# A minibinder against a Pseudoalteromonas DUF6957 protein

## The starting design

The target is a DUF6957 family protein from Pseudoalteromonas, possibly a single domain of it.

Target sequence: MKHNPFVASHFLLNGESVGLGCKDNSWHKLMRFCGELDPNLPVNVVKDWLWVNVKFDAVGQKFGPSYLIWSNNVIWSHDELPNVRSKLFVKCHKRCVFEAEDGFYILVGDGRLQDMRLIF

Starting binder: MKELVEETSKVLYEDYKSIKSREEAKDVAYKILDVVEKLSKKYDLDKEEFIKALAQGVVIKMLN

Predicted complex (target, then binder):
Amino acid sequence: MKHNPFVASHFLLNGESVGLGCKDNSWHKLMRFCGELDPNLPVNVVKDWLWVNVKFDAVGQKFGPSYLIWSNNVIWSHDELPNVRSKLFVKCHKRCVFEAEDGFYILVGDGRLQDMRLIF
Amino acid sequence: MKELVEETSKVLYEDYKSIKSREEAKDVAYKILDVVEKLSKKYDLDKEEFIKALAQGVVIKMLN
Repeated sequence: MKHNPFVASHFLLNGESVGLGCKDNSWHKLMRFCGELDPNLPVNVVKDWLWVNVKFDAVGQKFGPSYLIWSNNVIWSHDELPNVRSKLFVKCHKRCVFEAEDGFYILVGDGRLQDMRLIF
Repeated sequence: MKELVEETSKVLYEDYKSIKSREEAKDVAYKILDVVEKLSKKYDLDKEEFIKALAQGVVIKMLN
């Protein structure tokens, strides 16, 4: 991680459950659901995921939160990637399908909250 | 819009890496606000959505 000490960057894994996610046996049906929503977006199925809240402060002007999904435990992905980091959040469906600009992220099991603040 | 965000995030990330003082950090913050204002007007973008996308883009680069 490339960090600049003159810009405050706060990464806090607070351990709180997000309260989202699906059961292990549901993700095949959810993949079909994703295909019905947008067949052109790749689908990722992840466990042990982090819901990342990104907040931005530029000279007192505050923006956010923006949401990302990070996971190093990929059950299935179109590109067979060992880990994923989503792009910008669009919508969460059925409390367990995170739609991002780059694809769908099916959230299996419990996840944790990761806070991130950038203060310029 | 995806391409604009990516190119702008790349530039802002390079500015971020080059910061060597708290004063320079403030200068980059003002540049960020100015870039958001100018580009949002030029391309008729929602400012809040645009700066959220830029922040995400910079964070992704910081973590890779």

The starting design is a helical minibinder of 64 residues, and the modeling cannot say with confidence how it sits on the target. Every structure and binding outcome here is predicted from a modeled interface, not measured. Swaps always refer to binder residues, and each design builds on the running best.

## Positions across the three helices

The first design puts one swap in each helix: Lys17Ile, Ala29Gly and Glu49Asp. The old residues have no reliable contacts to describe. After these swaps, the binder is predicted to bind tighter, and all three carry forward. A pose emerges, with Gly29 grazing the target's Ala58, Val59 and Phe120, Ile17 brushing its Asn4, and Asp49 making no lasting contact. Glycine may let helix 2 approach more closely, but its effect is not isolated.

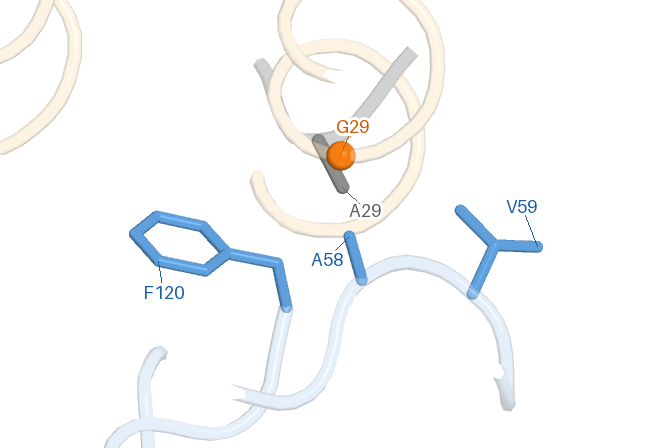
Ala29Gly near the target's Ala58, Val59 and Phe120, with the old side chain gray, the new one orange and target residues blue. In every panel, a dashed line is a polar contact in that particular model; the text counts only contacts that most of the models share.

The next design combines Gly29Ala with Glu48Lys, Ala55Ile and Gln56Glu in helix 3. Gly29 and Glu48 only skim the target, while Ala55 rests against its Phe56. Gln56 lies against the target's Ser66, Leu68 and Leu88 and hydrogen-bonds to its Tyr67 backbone. Against the target, this variant is predicted to perform far worse than the running best. The pose becomes uncertain. Crowding at 29 or 55 is plausible, as is the loss of glutamine's hydrogen-bond donor.

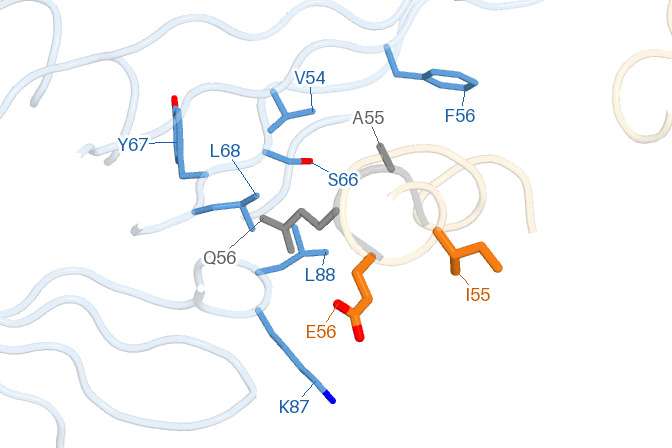
Gln56Glu and Ala55Ile, with the target's Phe56, Ser66, Tyr67, Leu68 and Leu88.

Tyr13Asp in helix 1 comes with Lys52Tyr and Gly57Leu in helix 3. Tyr13 brushes the target's Lys2 and Gly57 its Leu88, while Lys52 meets its Gly64 and makes a backbone hydrogen bond to its Ser66. These swaps leave the binder's predicted hold far looser than the running best's. No dependable pose remains. Helix 3 may lack room for the added bulk, or helix 1 may need its tyrosine.

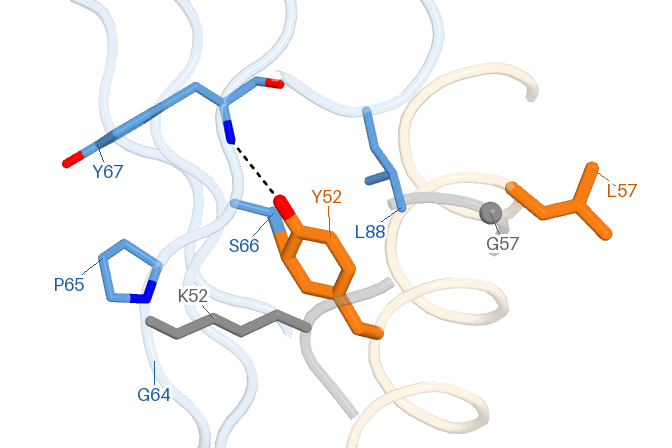
Lys52Tyr and Gly57Leu beside the target's Gly64, Ser66 and Leu88.

## Helix 1, its loop and the target's Gly64–Leu68 stretch

Tyr16Lys changes a helix 1 residue that lies against the target's Asn4, Val7 and Phe120 and hydrogen-bonds to its Lys2 and Asn4. After this swap, the binder is expected to bind far more loosely. It can no longer be placed reliably. A flexible, charged chain is probably a poor substitute for a broad ring on this partly hydrophobic patch.

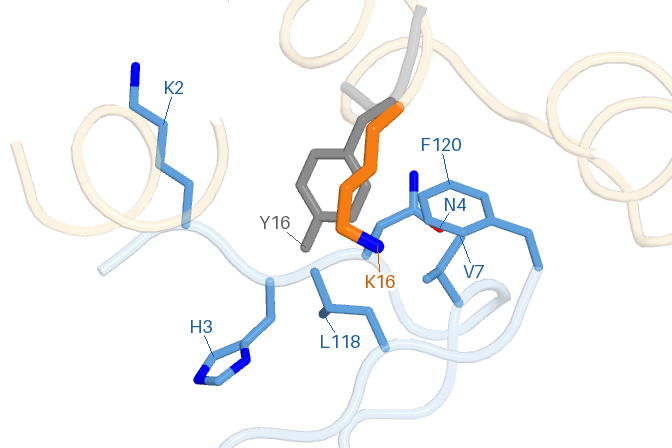
Tyr16Lys laid onto the earlier pose, near the target's Lys2, Asn4, Val7 and Phe120.

Another design carries Lys20Leu, Leu33His, Lys52Gln and Gln56Asn. Lys20, in the loop after helix 1, grazes the target's Phe6. Leu33, in helix 2, sits against its Ala58, Val59, Gln61 and Phe63, while Lys52 and Gln56 both meet its Ser66. The variant is predicted to perform far worse than the running best, and its placement is unresolved. Histidine brings polarity to a largely nonpolar contact, and asparagine may be too short to replace glutamine. Either could contribute.

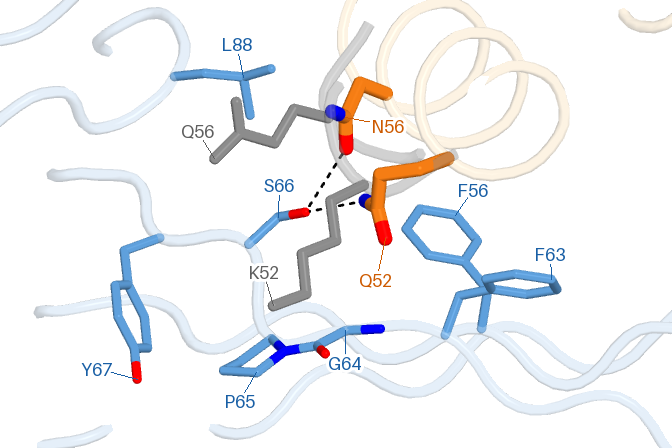
Gln56Asn and Lys52Gln, with the target's Gly64, Ser66, Tyr67 and Leu88.

Ile19Val and Lys20Thr in the loop join Ala25Phe in helix 2 and Lys52Tyr. Ile19 touches the target's Asn4, Phe6 and Phe120, with a backbone hydrogen bond to Asn4. Ala25 skims its Phe6, Val7 and Phe120, and Lys20 and Lys52 sit as before. Together the swaps leave the modeled hold far looser, without a trustworthy pose. The added rings may not fit, though trimming Ile19 could also matter.

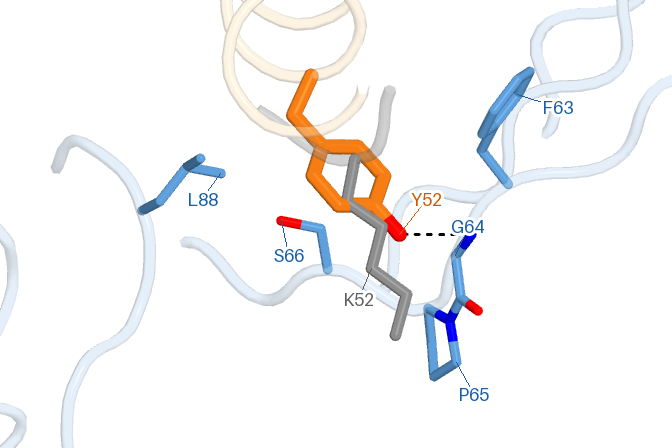
Lys52Tyr near the target's Phe63, Gly64, Pro65 and Ser66.

## Helix 3 along the target's strands

Ala53Leu and Lys61Arg both fall in helix 3. Ala53 just reaches the target's Leu88, and Lys61 has no regular partner. After these swaps, the binder is predicted to bind far tighter, and this becomes the running best. Leu53 nestles against the target's Lys87 and Leu88, while Arg61 stays unengaged. The pose also shifts. Tyr16 gives up its hydrogen bonds to the target's N-terminus and gains its Leu118, and the binder's Ala25 and Lys26 settle against the target's Phe120 and Val59, respectively. Leucine's larger hydrophobic surface is a plausible cause, though it is not tested alone.

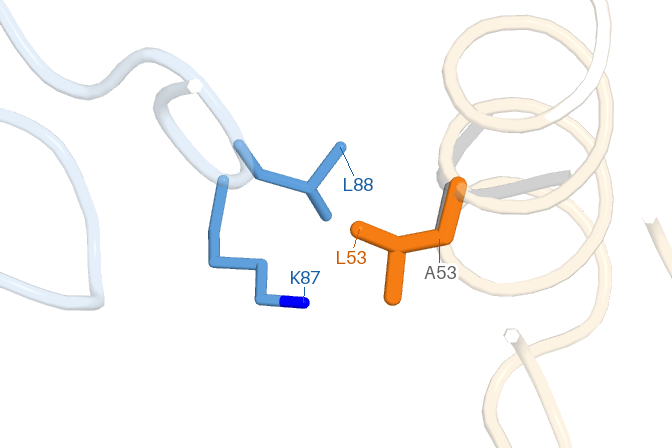
Ala53Leu with the target's Lys87 and Leu88, the old binder laid onto the new pose.

Met62Ile alters a residue near the end of helix 3 that rests on the target's Met116 and Leu118. This variant is predicted to perform better than the running best, and the swap is kept. Ile62 retains only Met116, but the neighboring binder residue Leu63 gains the target's Leu50. The shorter, stiffer side chain may help the helix end seat itself.

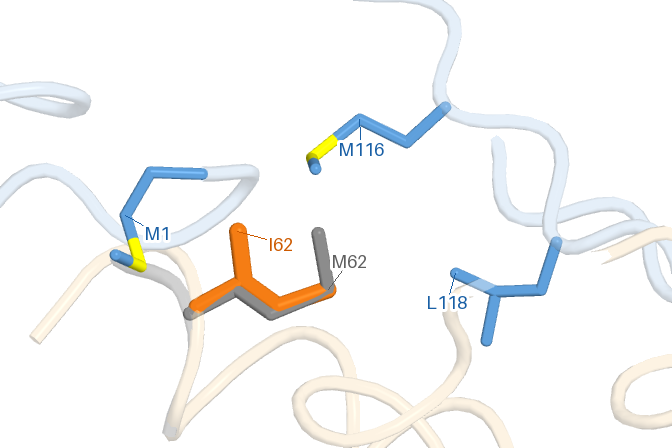
Met62Ile beside the target's Met1, Met116 and Leu118.

Ser18Lys is paired with Val58Ile. Ser18, in helix 1, has no consistent contact, and Val58, in helix 3, leans on the target's Leu118. The pair leaves the predicted hold far looser than the running best's. Lys18 finds no partner, and Ile58 meets the target's Phe56 instead. The pose shifts: Tyr16 returns to its N-terminal hydrogen bonds and loses the target's Leu118, while Ala25 loses its Phe120. The contacts do not reveal which swap drives this.

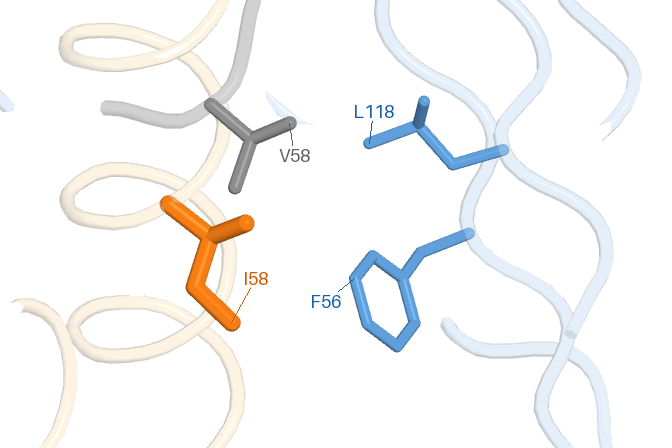
Val58Ile with the target's Phe56 and Leu118.

## Helix 1 and the binder's tail

Tyr16Met comes with Asn64Gly. Tyr16 now lies against the target's Leu118 and Phe120, and the terminal Asn64 brushes its Pro5, Trp70 and Arg85. After these swaps, the binder is expected to bind far more loosely. Met16 keeps Phe120 and makes a backbone hydrogen bond to the target's Asn4, but misses Leu118. Gly64 only grazes Arg85. Taken with Tyr16Lys, this suggests that position 16 needs its ring, although the tail swap may contribute.

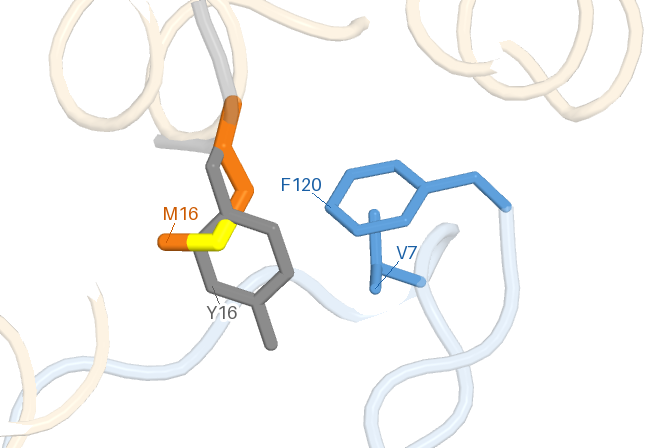
Tyr16Met near the target's Val7 and Phe120, the old binder laid onto the new pose.

Ser18Lys is next tried alone, again replacing a serine without a lasting contact. The variant is predicted to perform on par with the running best, and is not kept. Lysine is equally unengaged, so this swap by itself does not explain the earlier loss alongside Val58Ile.

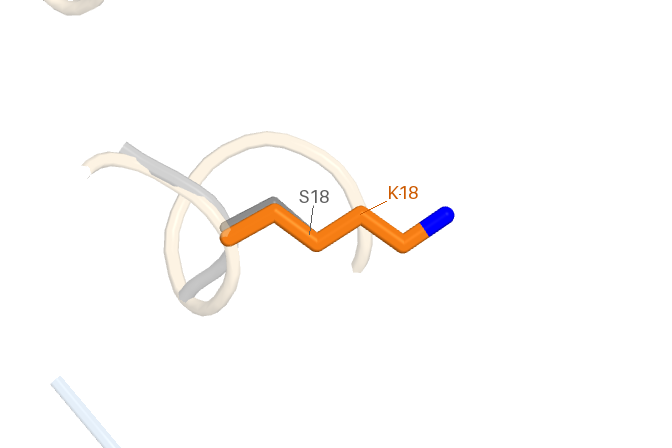
Ser18Lys, with no target residue close enough to draw.

Tyr13Leu replaces a helix 1 tyrosine that by now hydrogen-bonds to the target's His3. The swap leaves the binder's predicted hold far looser. Leu13 rests against the target's Lys2, and its side chain cannot hydrogen-bond. Once more, Tyr16 trades the target's Leu118 for N-terminal hydrogen bonds, and Ala25 loses its Phe120. Since the design containing Tyr13Asp also fares poorly, tyrosine's reach and hydroxyl may together help position this helix.

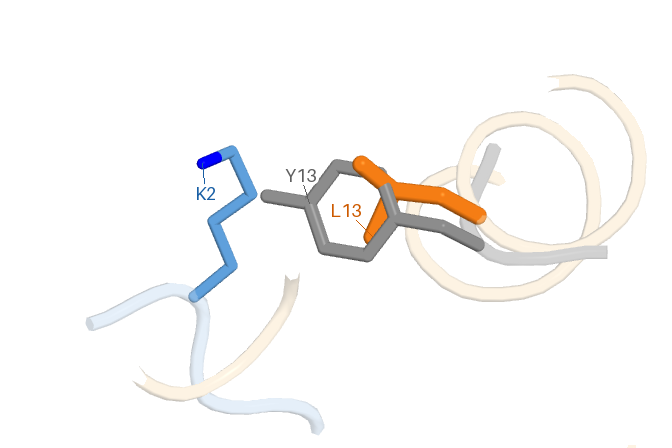
Tyr13Leu beside the target's Lys2, the old binder laid onto the new pose.

## The hydrophobic face of helices 2 and 3

One design combines Lys2Ser in helix 1, Glu24His and Val35Met in helix 2, and Val58Ile. Of the old residues, only Val58 has a steady partner, the target's Leu118. After these swaps, the binder is predicted to bind tighter, and all four carry forward. Ile58 stays on Leu118 this time, Ser2 brushes the target's Lys87, and His24 and Met35 remain unengaged. These contacts do not explain the gain, and the effect of Val58Ile apparently depends on its companions.

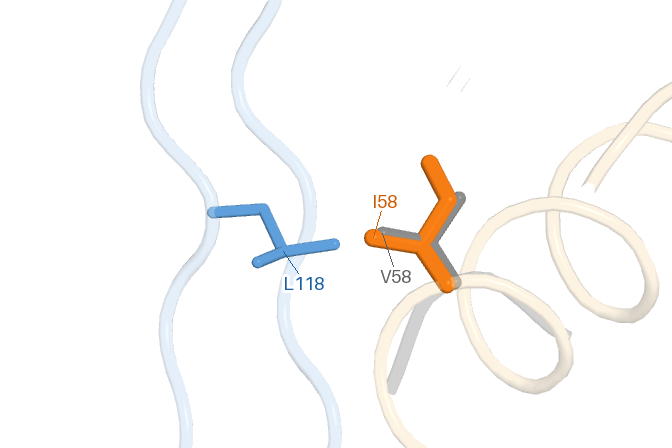
Val58Ile next to the target's Leu118.

Asp49Glu and Leu63Val both lie in helix 3. Asp49 touches the target's Leu88, near the like charge of its Glu101. Leu63 fills a hydrophobic site formed by the target's Ala8, Phe11, Leu50, Trp70 and Met116. The variant is predicted to perform far worse than the running best. In a shifted pose, Glu49 has no stable contact and Val63 reaches only the target's Met1 and Trp70. Valine is probably too short for the site, though both swaps shed contacts.

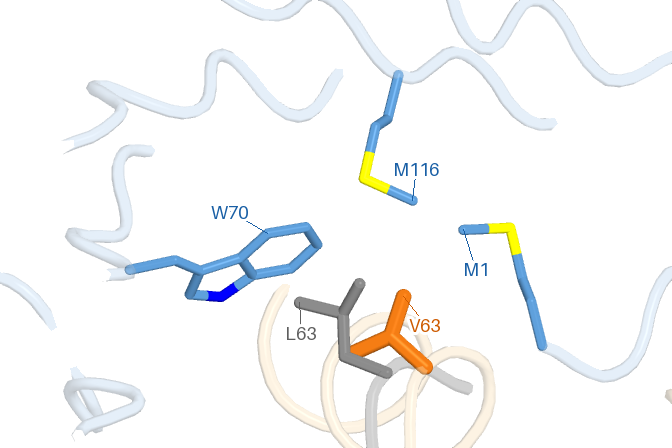
Leu63Val with the target's Met1, Trp70 and Met116, the old binder laid onto the new pose.

Glu7Met, Gly29Ala, Val59Ile and Ile62Leu span all three helices. Glu7 has no regular partner, and Gly29 skims the target's Ala58 and Phe120. The binder's Val59 sits among the target's Val54, Met116 and Leu118, and Ile62 rests on Met116. These swaps leave the modeled hold far looser, with no reliable pose. Even small additions at 29 or 59 may crowd a close fit, but no single swap can be blamed.

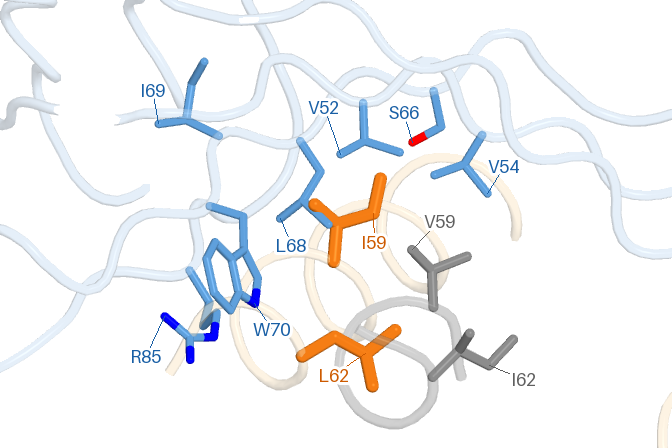
Val59Ile and Ile62Leu laid onto the earlier pose, with the target's Val52, Val54, Leu68 and Trp70.

Lys26Arg and Ile32Phe in helix 2 accompany Leu63Lys. Lys26 lies against the target's Val59, Ile32 against its Phe56 and Phe120, and Leu63 in its hydrophobic site. After these swaps, the binder is expected to bind far more loosely, and its position becomes uncertain. Burying a charge at 63 would be costly, and a ring at 32 may not fit.

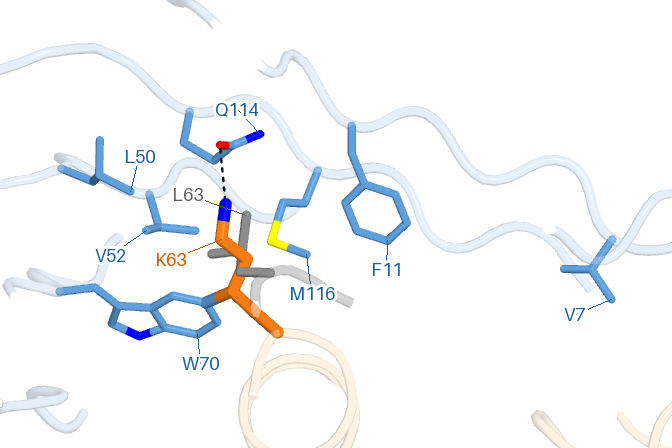
Leu63Lys among the target's Phe11, Leu50, Trp70 and Met116.

Ala25Phe and Ile32Leu are combined with Val59Phe. Ala25 and Ile32 both meet the target's Phe120, Ile32 also touches its Phe56, and the binder's Val59 sits among the target's Val54, Met116 and Leu118. The variant is predicted to perform far worse than the running best. No convincing pose is found. As with earlier enlargements at 25 and 59, crowding is a reasonable but unisolated explanation.

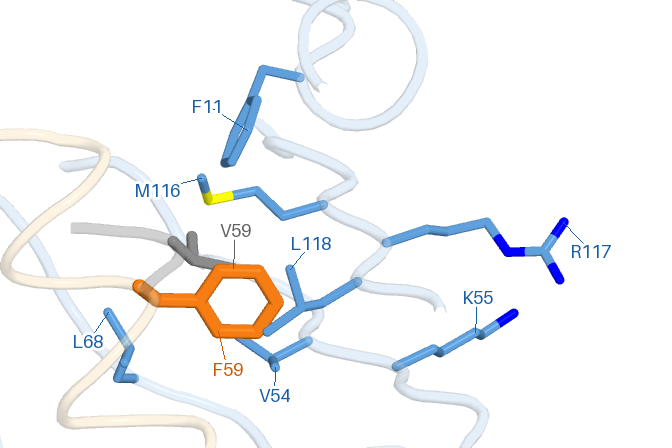
Val59Phe with the target's Val54, Leu68, Met116 and Leu118.

## The final complex

The best design overall is the one that adds Lys2Ser, Glu24His, Val35Met and Val58Ile. It inherits Lys17Ile, Ala29Gly, Glu49Asp, Ala53Leu, Lys61Arg and Met62Ile. It has a confidently modeled interface and is predicted to bind far better than the start.

Final binder: MSELVEETSKVLYEDYISIKSREHAKDVGYKILDMVEKLSKKYDLDKEDFIKLLAQGIVIRILN

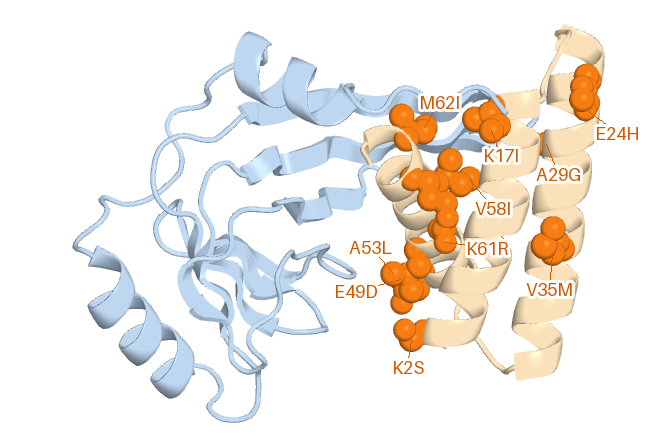
The final complex, with the target pale blue, the binder pale orange and side chains that differ from the start as orange spheres.

## What this target wants

The predictions favor a closely fitted, mostly hydrophobic face. On helix 3, that means leucine at 63 for the site around the target's Phe11 and Trp70, and leucine at 53 against its Lys87 and Leu88. Branched aliphatic residues at 58, 59 and 62 cover the target's Met116 and Leu118. Gln56 supplies hydrogen bonds, in the final pose to the target's Ser66 and Ser86 backbone.

Elsewhere, the favored binder has Tyr16 against the target's Leu118 and Phe120, with Ile32 and Leu33 against its Phe56 and Phe63, respectively. Tyrosine is also preferred at 13, although it is not among the final design's main contacts.

The predictions argue against replacing either tyrosine, and against shortening or charging Leu63. They also disfavor enlarging Ala25, Gly29, Ala55 or Val59 and replacing Lys52 or Gln56. Apart from the tyrosines, these cautions rest on combined swaps, so they are less certain for any single position.